# A nanobody against the helical face of a HepT-like protein

An arginine projects from a helix near the C-terminus of the target, a bacterial HepT-like domain-containing protein. It offers a positive charge at its tip and a long aliphatic stem, with a glutamate one turn away and leucines and valines close by.

Target sequence: MNVERLREEIEFGLSNLDRIYSHILTFKDADVDRQILQSALSYECIGYFNAIEHLIIRFLKNMGKPVPTGPASHRDALHLFKNVLKEQGIDSAEDVMRFIEEMMAFRHVATKIYGFLLDWNKLKAIVEEVGTMHPLTKELFTRLLVTLS

Starting nanobody (VHH) sequence: QVQLQESGGGLVQAGGSLRLSCAASEHTSNIFAVGWFRQAPGKEREFVAAIYLALGSTYYADSVKGRFTISRDNAKRTQYLQMSSLKPEDTAVYYCAALGPSGVGFREEDMAYWGQGTQVTVSS

Here is the predicted structure of the unmutated complex.
């Protein structure tokens, strides 16, 4: 495993995650029509999960783990990642992994229906949880990187 | 703009203990972790210890593991380095440092903010 290459990939992935987080923080307080706000926040929250998954895949690939493919690939990637965290002795990850699973579930629903059919209260709850969990999520990825370095 | 202020440095006999403090001038979401570096005369500045502010995970240089403990009090915006079993080779200027949101490790270049340093001298 090339630790410097992994570090560069994780730095890039975390910068993308931060950018999406900043969009969510900005958009949630915007004084615009609710339909516009709902569409913008849904798009950013989908992107947030996708950025997390890309980070997970970068770790799995650099550690020589098989990268899941097929219909359950998202769920399988999260399962492999949980095993990686356990193997590396990374504790206190359960709340973050539960959050990531919730983001995956949101993404699944949000990509299957028109954005105006999304429950506004559910979207607000997801946005609020991103606000709470973002620093903990970043910490988890940086802890794994530091452990592997 | 975050400012870091160290305190607690001084002269101590080998085998002794000392506690360093580092206070941040304001609360900010711009700080992800806080820690300590040290620089002995004629040497490069080296990592000592760090603590992440969200979960409180800690990391130590091998030379200080088991002897030094880092902790934080987020309400006071203060972090502490408890140094025990001090040796003459621990003599250095100790710098408080803070990791910004874009930093991903504890290299010197990853730190966004630095204190001015506090002298620790361990006599035989």
């Amino acid at each position: 495993m090339n630790v410097e290459r992994l570090r560069e990939e994780i730095e890039f992935g975390l910068s993308n995650l931060d950018r999406i987080y900043s969009h969510i923080l900005t958009f949630k307080d915007a004084d615009v029509d609710r339909q516009i706000l709902q569409s913008a926040l849904s798009y950013e929250c989908i992107g947030y999960f996708n950025a997390i998954e890309h980070l997970i895949i970068r770790f799995l690939k650099n550690m020589g783990k098989p990268v899941p493919t097929g219909p359950a690939s998202h769920r399988d990637a999260l399962h492999l990642f949980k095993n990686v965290l356990k193997e590396q002795g990374i504790d206190s990850a359960e709340d973050v992994m539960r959050f990531i699973e919730e983001m995956m579930a949101f993404r699944h629903v949000a990509t299957k229906i028109y954005g105006f059919l999304l429950d506004w209260n559910k979207l607000k709850a997801i946005v609020e949880e991103v606000g709470t969990m973002h620093p903990l999520t970043k910490e988890l990825f940086t802890r794994l990187l530091v452990t592997l370095s | 703009q975050v400012q870091l202020q160290e305190s607690g440095g001084g002269l101590v006999q080998a085998g002794g203990s000392l506690r360093l403090s580092c206070a941040a001038s304001e609360h900010t979401s711009n700080i992800f972790a806080v820690g300590w570096f040290r620089q002995a005369p004629g040497k490069e500045r080296e990592f000592v210890a760090a603590i992440y502010l969200a979960l409180g995970s800690t990391y130590y240089a091998d030379s200080v593991k088991g002897r030094f403990t880092i902790s934080r009090d987020n309400a006071k915006r203060t972090q502490y380095l408890q140094m025990s079993s001090l040796k003459p080779e621990d003599t250095a200027v100790y710098y408080c440092a803070a990791l910004g949101p874009s930093g991903v490790g504890f290299r010197e270049e990853d730190m966004a903010y630095w204190g001015q340093g506090t002298q620790v001298t361990v006599s035989s």

Numbering runs sequentially along each chain and follows no antibody scheme. All structures and binding outcomes here are computed predictions, with nothing measured.

The arginine is target R143. In the starting design, binder CDR2 residues Y52, S57 and Y59 gather around it, while A54 and L55 cover target L136. Binder F32, in CDR1, rests on target K138, and CDR3 reaches across to target E4, R7 and E11. Each variant is made from, and compared with, the best design so far, called the template.

## CDR2 and CDR3 along the C-terminal helix

Predicted engagement of the target by the G56Y/P101Y variant wanes. In the template, binder G56 in CDR2 only grazes target E139, and the backbone of P101 in CDR3 hydrogen-bonds to target K138. The variant has no reliable pose. Exchanging a flexible glycine and a rigid proline for large aromatics could distort either loop, but the two effects cannot be separated.

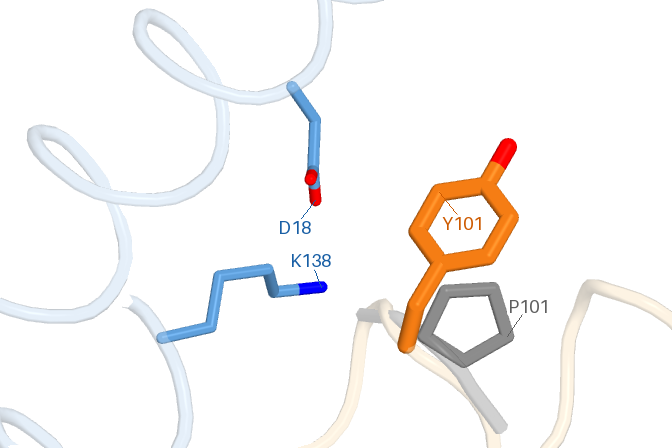
Binder P101Y, overlaid on the earlier pose near target D18 and K138, with the old side chain gray, the new one orange and target residues blue. Each close-up shows one of several predicted models, with close polar atoms joined by dashes; only those that persist from model to model count as bonds in the text.

The S57D variant is expected to lose affinity for the target. Binder S57 hydrogen-bonds to both target E139 and R143. Aspartate could pair with the arginine but would also bring a negative charge near the glutamate. That repulsion may dominate in this template, though there is no trustworthy pose to check.

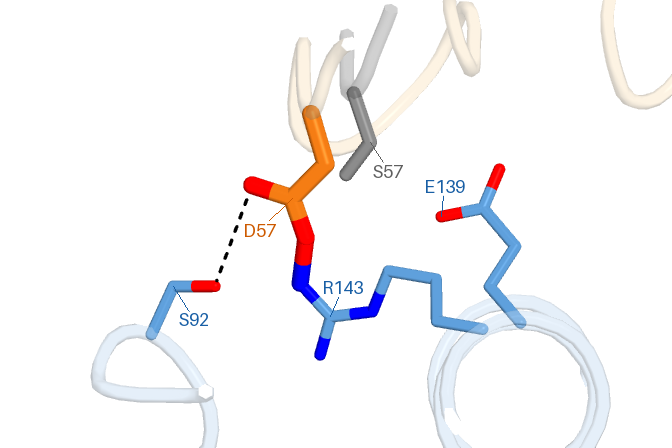
Binder S57D with target S92, E139 and R143.

The binder with A54V/Y59F is a far weaker predicted hit than the template. Binder A54 lies against target P135 and L136, and Y59 against target R143 and V146. Valine adds branched bulk close to the backbone, while phenylalanine keeps the ring but drops the hydroxyl. The variant cannot be placed with confidence, and either replacement could be responsible.

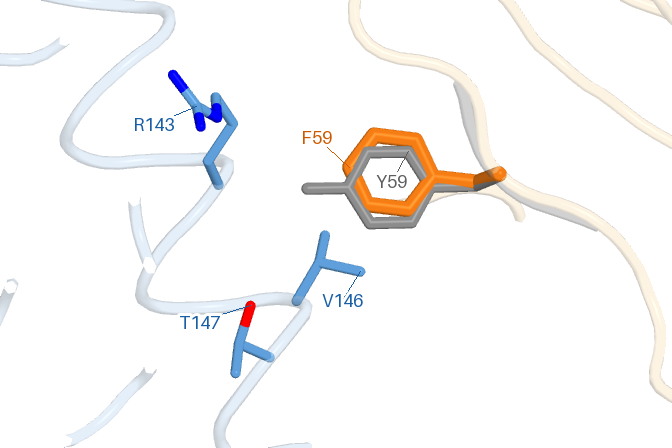
Binder Y59F, overlaid on the earlier pose, with target R143, V146 and T147.

Engineered into the template, Y59W/G105D greatly loosens predicted binding. A larger ring replaces the binder tyrosine on target R143 and V146, and an acid replaces a CDR3 glycine that just brushes target R7. No dependable pose emerges. Any attraction between the new aspartate and that arginine is apparently too little to help, and the starting design remains the template.

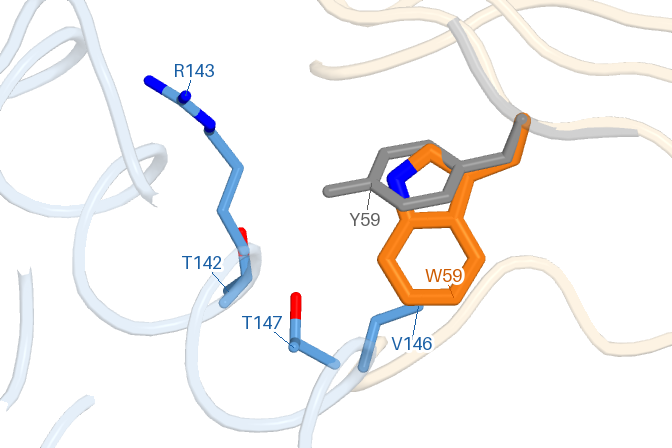
Binder Y59W, overlaid on the earlier pose, with target T142, R143, V146 and T147.

## CDR2 over target E139 and R143

For A54G, the predicted effect on binding is favorable. The binder gives up the methyl group that touched target P135 and L136, and the G54 backbone hydrogen-bonds to target E139 instead. Binder Y59 gains a hydrogen bond to the backbone of target R143, while S57 loses its bond to target E139. Glycine probably lets the loop settle in a way that is worth more than the lost packing. This variant becomes the template.

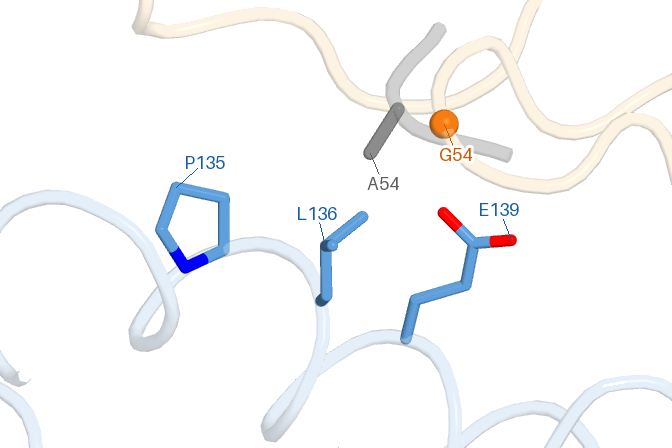
Binder A54G with target P135, L136 and E139.

With S57D on this new template, modelled engagement wanes again. Binder S57 here leans on target R143 and hydrogen-bonds to it, and the aspartate variant has no convincing pose. Since the serine's bond to target E139 is already gone, breaking that bond cannot explain both results.

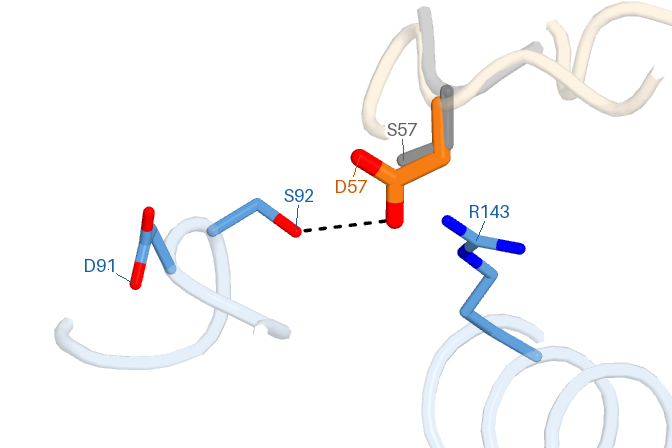
Binder S57D with target D91, S92 and R143.

The Y59W variant is predicted to lose much of the template's affinity. Binder Y59 now combines packing against target R143 and V146 with a hydrogen bond to the arginine's backbone. Tryptophan is wider and holds its donor in a different place, so it plausibly cannot do both, although its pose is uncertain. In this template, the replacement is damaging without G105D.

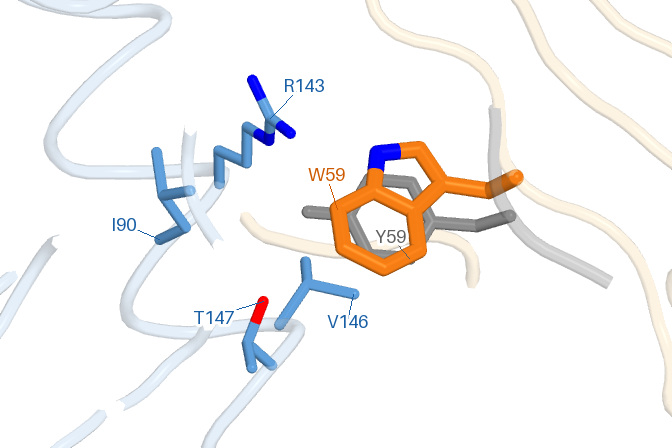
Binder Y59W with target I90, R143, V146 and T147.

## CDR1 and the neighboring CDR2 surface

The binder with F32L is a stronger predicted hit than the template. Binder F32, which in this template rests on target T142, gives way to a leucine against target P135 and K138. A smaller aliphatic side chain may fit the proline ring and lysine stem better than a rigid phenyl group does. The gain comes even though binder L55 stops packing against target E139 and binder R107 loses its salt bridge to target E11. F32L is carried forward.

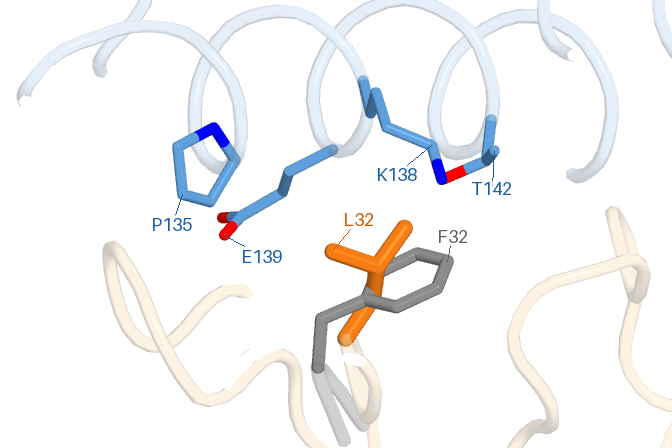
Binder F32L with target P135, K138, E139 and T142.

Built into the template, Y52L sharply loosens computed binding. Binder Y52 spans target E139, T142 and R143 and hydrogen-bonds to the threonine. Leucine remains hydrophobic but lacks the flat face, reach and hydroxyl that seem to suit this polar stretch of helix. No credible pose is found for it.

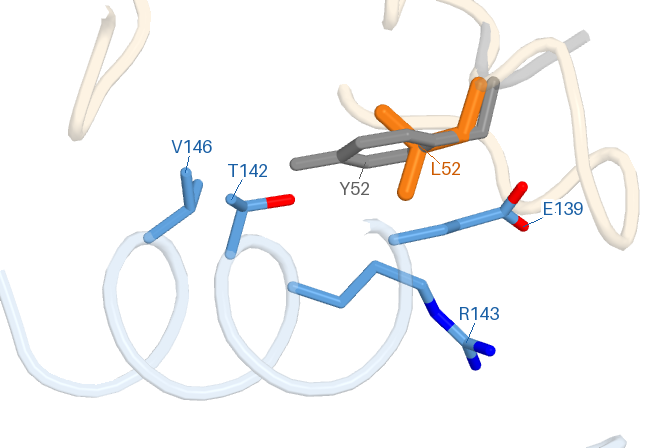
Binder Y52L, overlaid on the earlier pose, with target E139, T142, R143 and V146.

The computed verdict on G54L is strongly unfavorable. Binder G54 meets target E139 through its backbone, and the leucine variant cannot be positioned reliably. Glycine outperforms both alanine and leucine, which suggests that the loop has little room for a side chain here. The earlier pair containing valine is consistent with that reading.

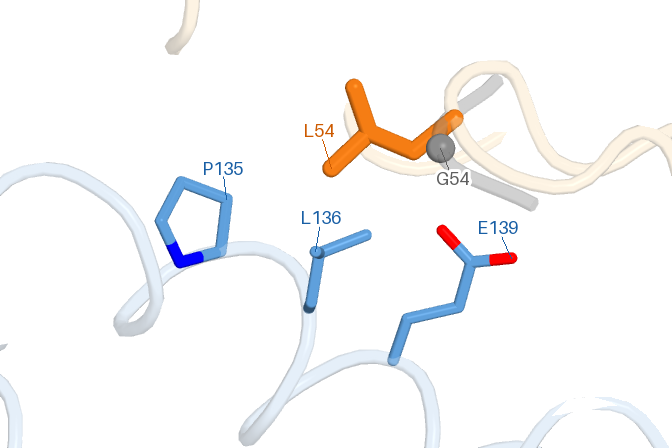
Binder G54L with target P135, L136 and E139.

Predicted engagement by the S57P variant falls steeply. Binder S57 touches and hydrogen-bonds to target R143. Proline removes both the hydroxyl and the backbone NH, and it restricts the loop's shape. With the pose unresolved, any of these could matter.

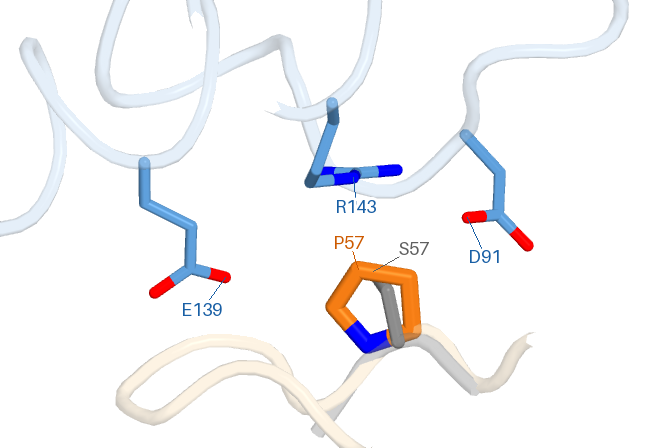
Binder S57P, overlaid on the earlier pose, with target D91, E139 and R143.

## CDR3 beside target R7

The N30S/G105L variant is expected to gain affinity for the target. Binder position 30, in CDR1, makes no lasting contact as either residue. At binder position 105, a glycine that skims target V146 becomes a leucine lying against target R7, presumably along its aliphatic stem. That makes G105L the likelier contributor, though neither replacement is tested alone.

CDR2 adjusts too. Binder L55 leaves target S92 for E139 and L140, and the G56 backbone hydrogen-bonds to target E139. Binder Y52 loses its hydrogen bond to target T142 and its packing on R143. Both replacements enter the template.

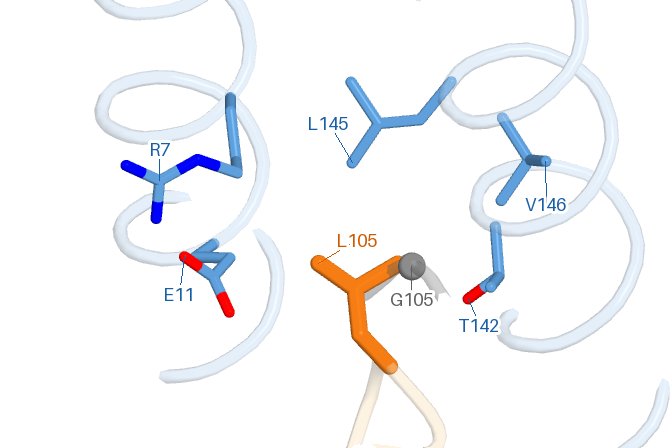
Binder G105L with target R7, E11, T142, L145 and V146.

The binder with L105W/R107H is a much weaker predicted hit. Binder W105 trades the leucine's contact with target R7 for a hydrogen bond to target E11 and packing against T142, L145 and V146. Binder R107 sits near the like charge of target R7 but, in this template, again forms a salt bridge with target E11, whereas H107 holds no steady contact. Binder Y52 also comes off target T142. The tryptophan's contacts look useful, so the cost may lie in the lost salt bridge or in its bulk disturbing Y52. This pair cannot distinguish the two.

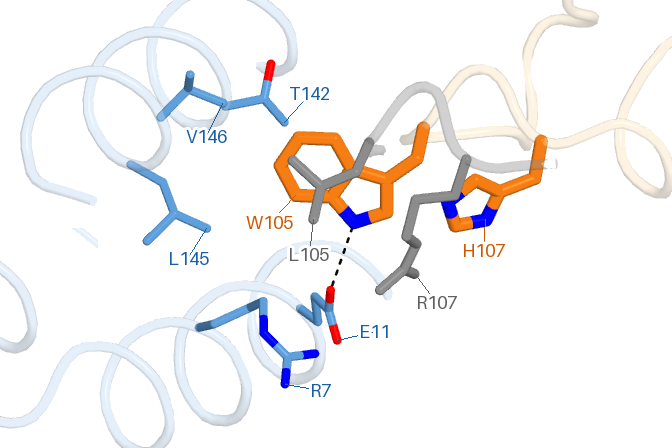
Binder L105W/R107H with target R7, E11, T142, L145 and V146.

## CDR2 between the helix and the target S92 loop

Introduced into the template, L55S greatly loosens modelled binding. Binder L55 nestles against target L136, E139 and L140, with its backbone hydrogen-bonded to the glutamate. The variant has no secure pose. Serine could in principle keep the backbone bond, so the loss of hydrophobic cover over the target leucines is the likely cause.

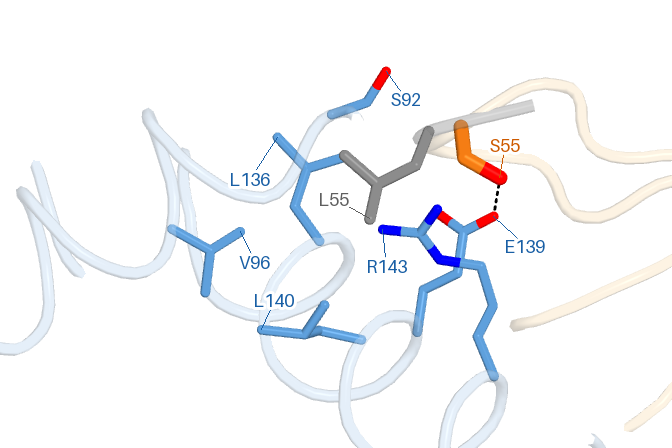
Binder L55S with target S92, V96, L136, E139, L140 and R143.

S57D is evaluated on the current template, and the predicted effect is favorable. Binder S57 here contacts target E139 and hydrogen-bonds to both it and R143. D57 lets go of the glutamate, lies against target R143 in a salt bridge and hydrogen-bonds to target S92. Binder Y52 gains hydrogen bonds to target T142 and the R143 backbone, and binder L32 reaches target E139. In exchange, the backbone bonds from binder G56 to target E139 and from binder G103 to target K138 disappear, as does the contact of binder V104 with target L14.

This template differs from the last one given S57D by F32L and N30S/G105L. Some combination of these may seat CDR2 so that the carboxylate can reach the arginine while avoiding the glutamate, but the contacts do not establish that. S57D is kept.

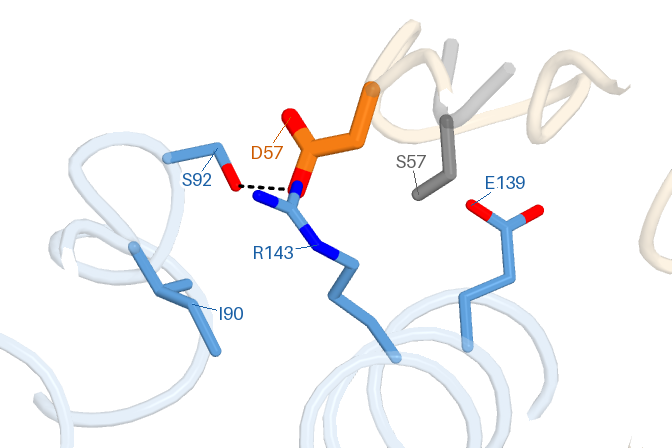
Binder S57D with target I90, S92, E139 and R143.

Predicted engagement by the D57G variant wanes. Glycine only grazes target E139 and R143, giving up the salt bridge and the hydrogen bond to target S92. Binder L32 also loses target E139, binder Y52 its bond to the target R143 backbone, and binder L55 its contact with target L140. The aspartate therefore seems to steady its neighbors as well, and it stays.

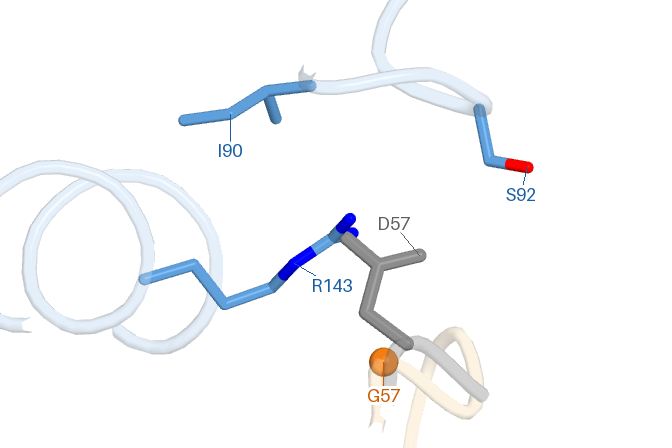
Binder D57G with target I90, S92 and R143.

## The whole interface

The best design is N30S/F32L/A54G/S57D/G105L. It is predicted to bind far better than the starting nanobody, and its interface is modelled with confidence.

Final sequence: QVQLQESGGGLVQAGGSLRLSCAASEHTSSILAVGWFRQAPGKEREFVAAIYLGLGDTYYADSVKGRFTISRDNAKRTQYLQMSSLKPEDTAVYYCAALGPSGVLFREEDMAYWGQGTQVTVSS

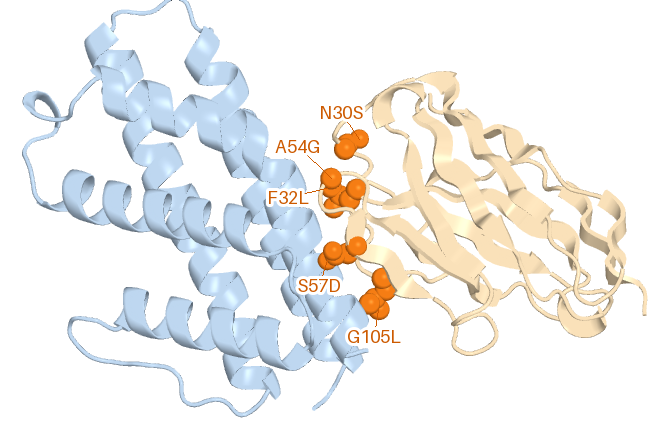
The final complex, with the target pale blue, the binder pale orange and side chains that differ from the start shown as orange spheres.

The predictions favor a CDR2 fitted closely around target E139 and R143. On the binder, that means tyrosine at 52 for packing and hydrogen bonding, glycine at 54 so the backbone can approach the glutamate, leucine at 55 over target L136 and L140, and tyrosine at 59 against target V146. Aspartate at 57 complements target R143, but it is favored only in the template carrying the other retained replacements.

On the flanks, the predictions favor aliphatic side chains: binder L32 against target P135 and K138, and binder V104 and L105 between target R7 and L145, although L105 is only tested together with N30S. Binder F106 adds cover on target V146, and binder R107 ends up paired with target E4.

In the binder, the predictions argue against bulk at 54, leucine at 52, serine at 55, proline or glycine at 57 and tryptophan at 59. G56Y/P101Y, A54V/Y59F and L105W/R107H are disfavored as pairs. A charged replacement between target E139 and R143 is best judged afresh whenever the surrounding loops change.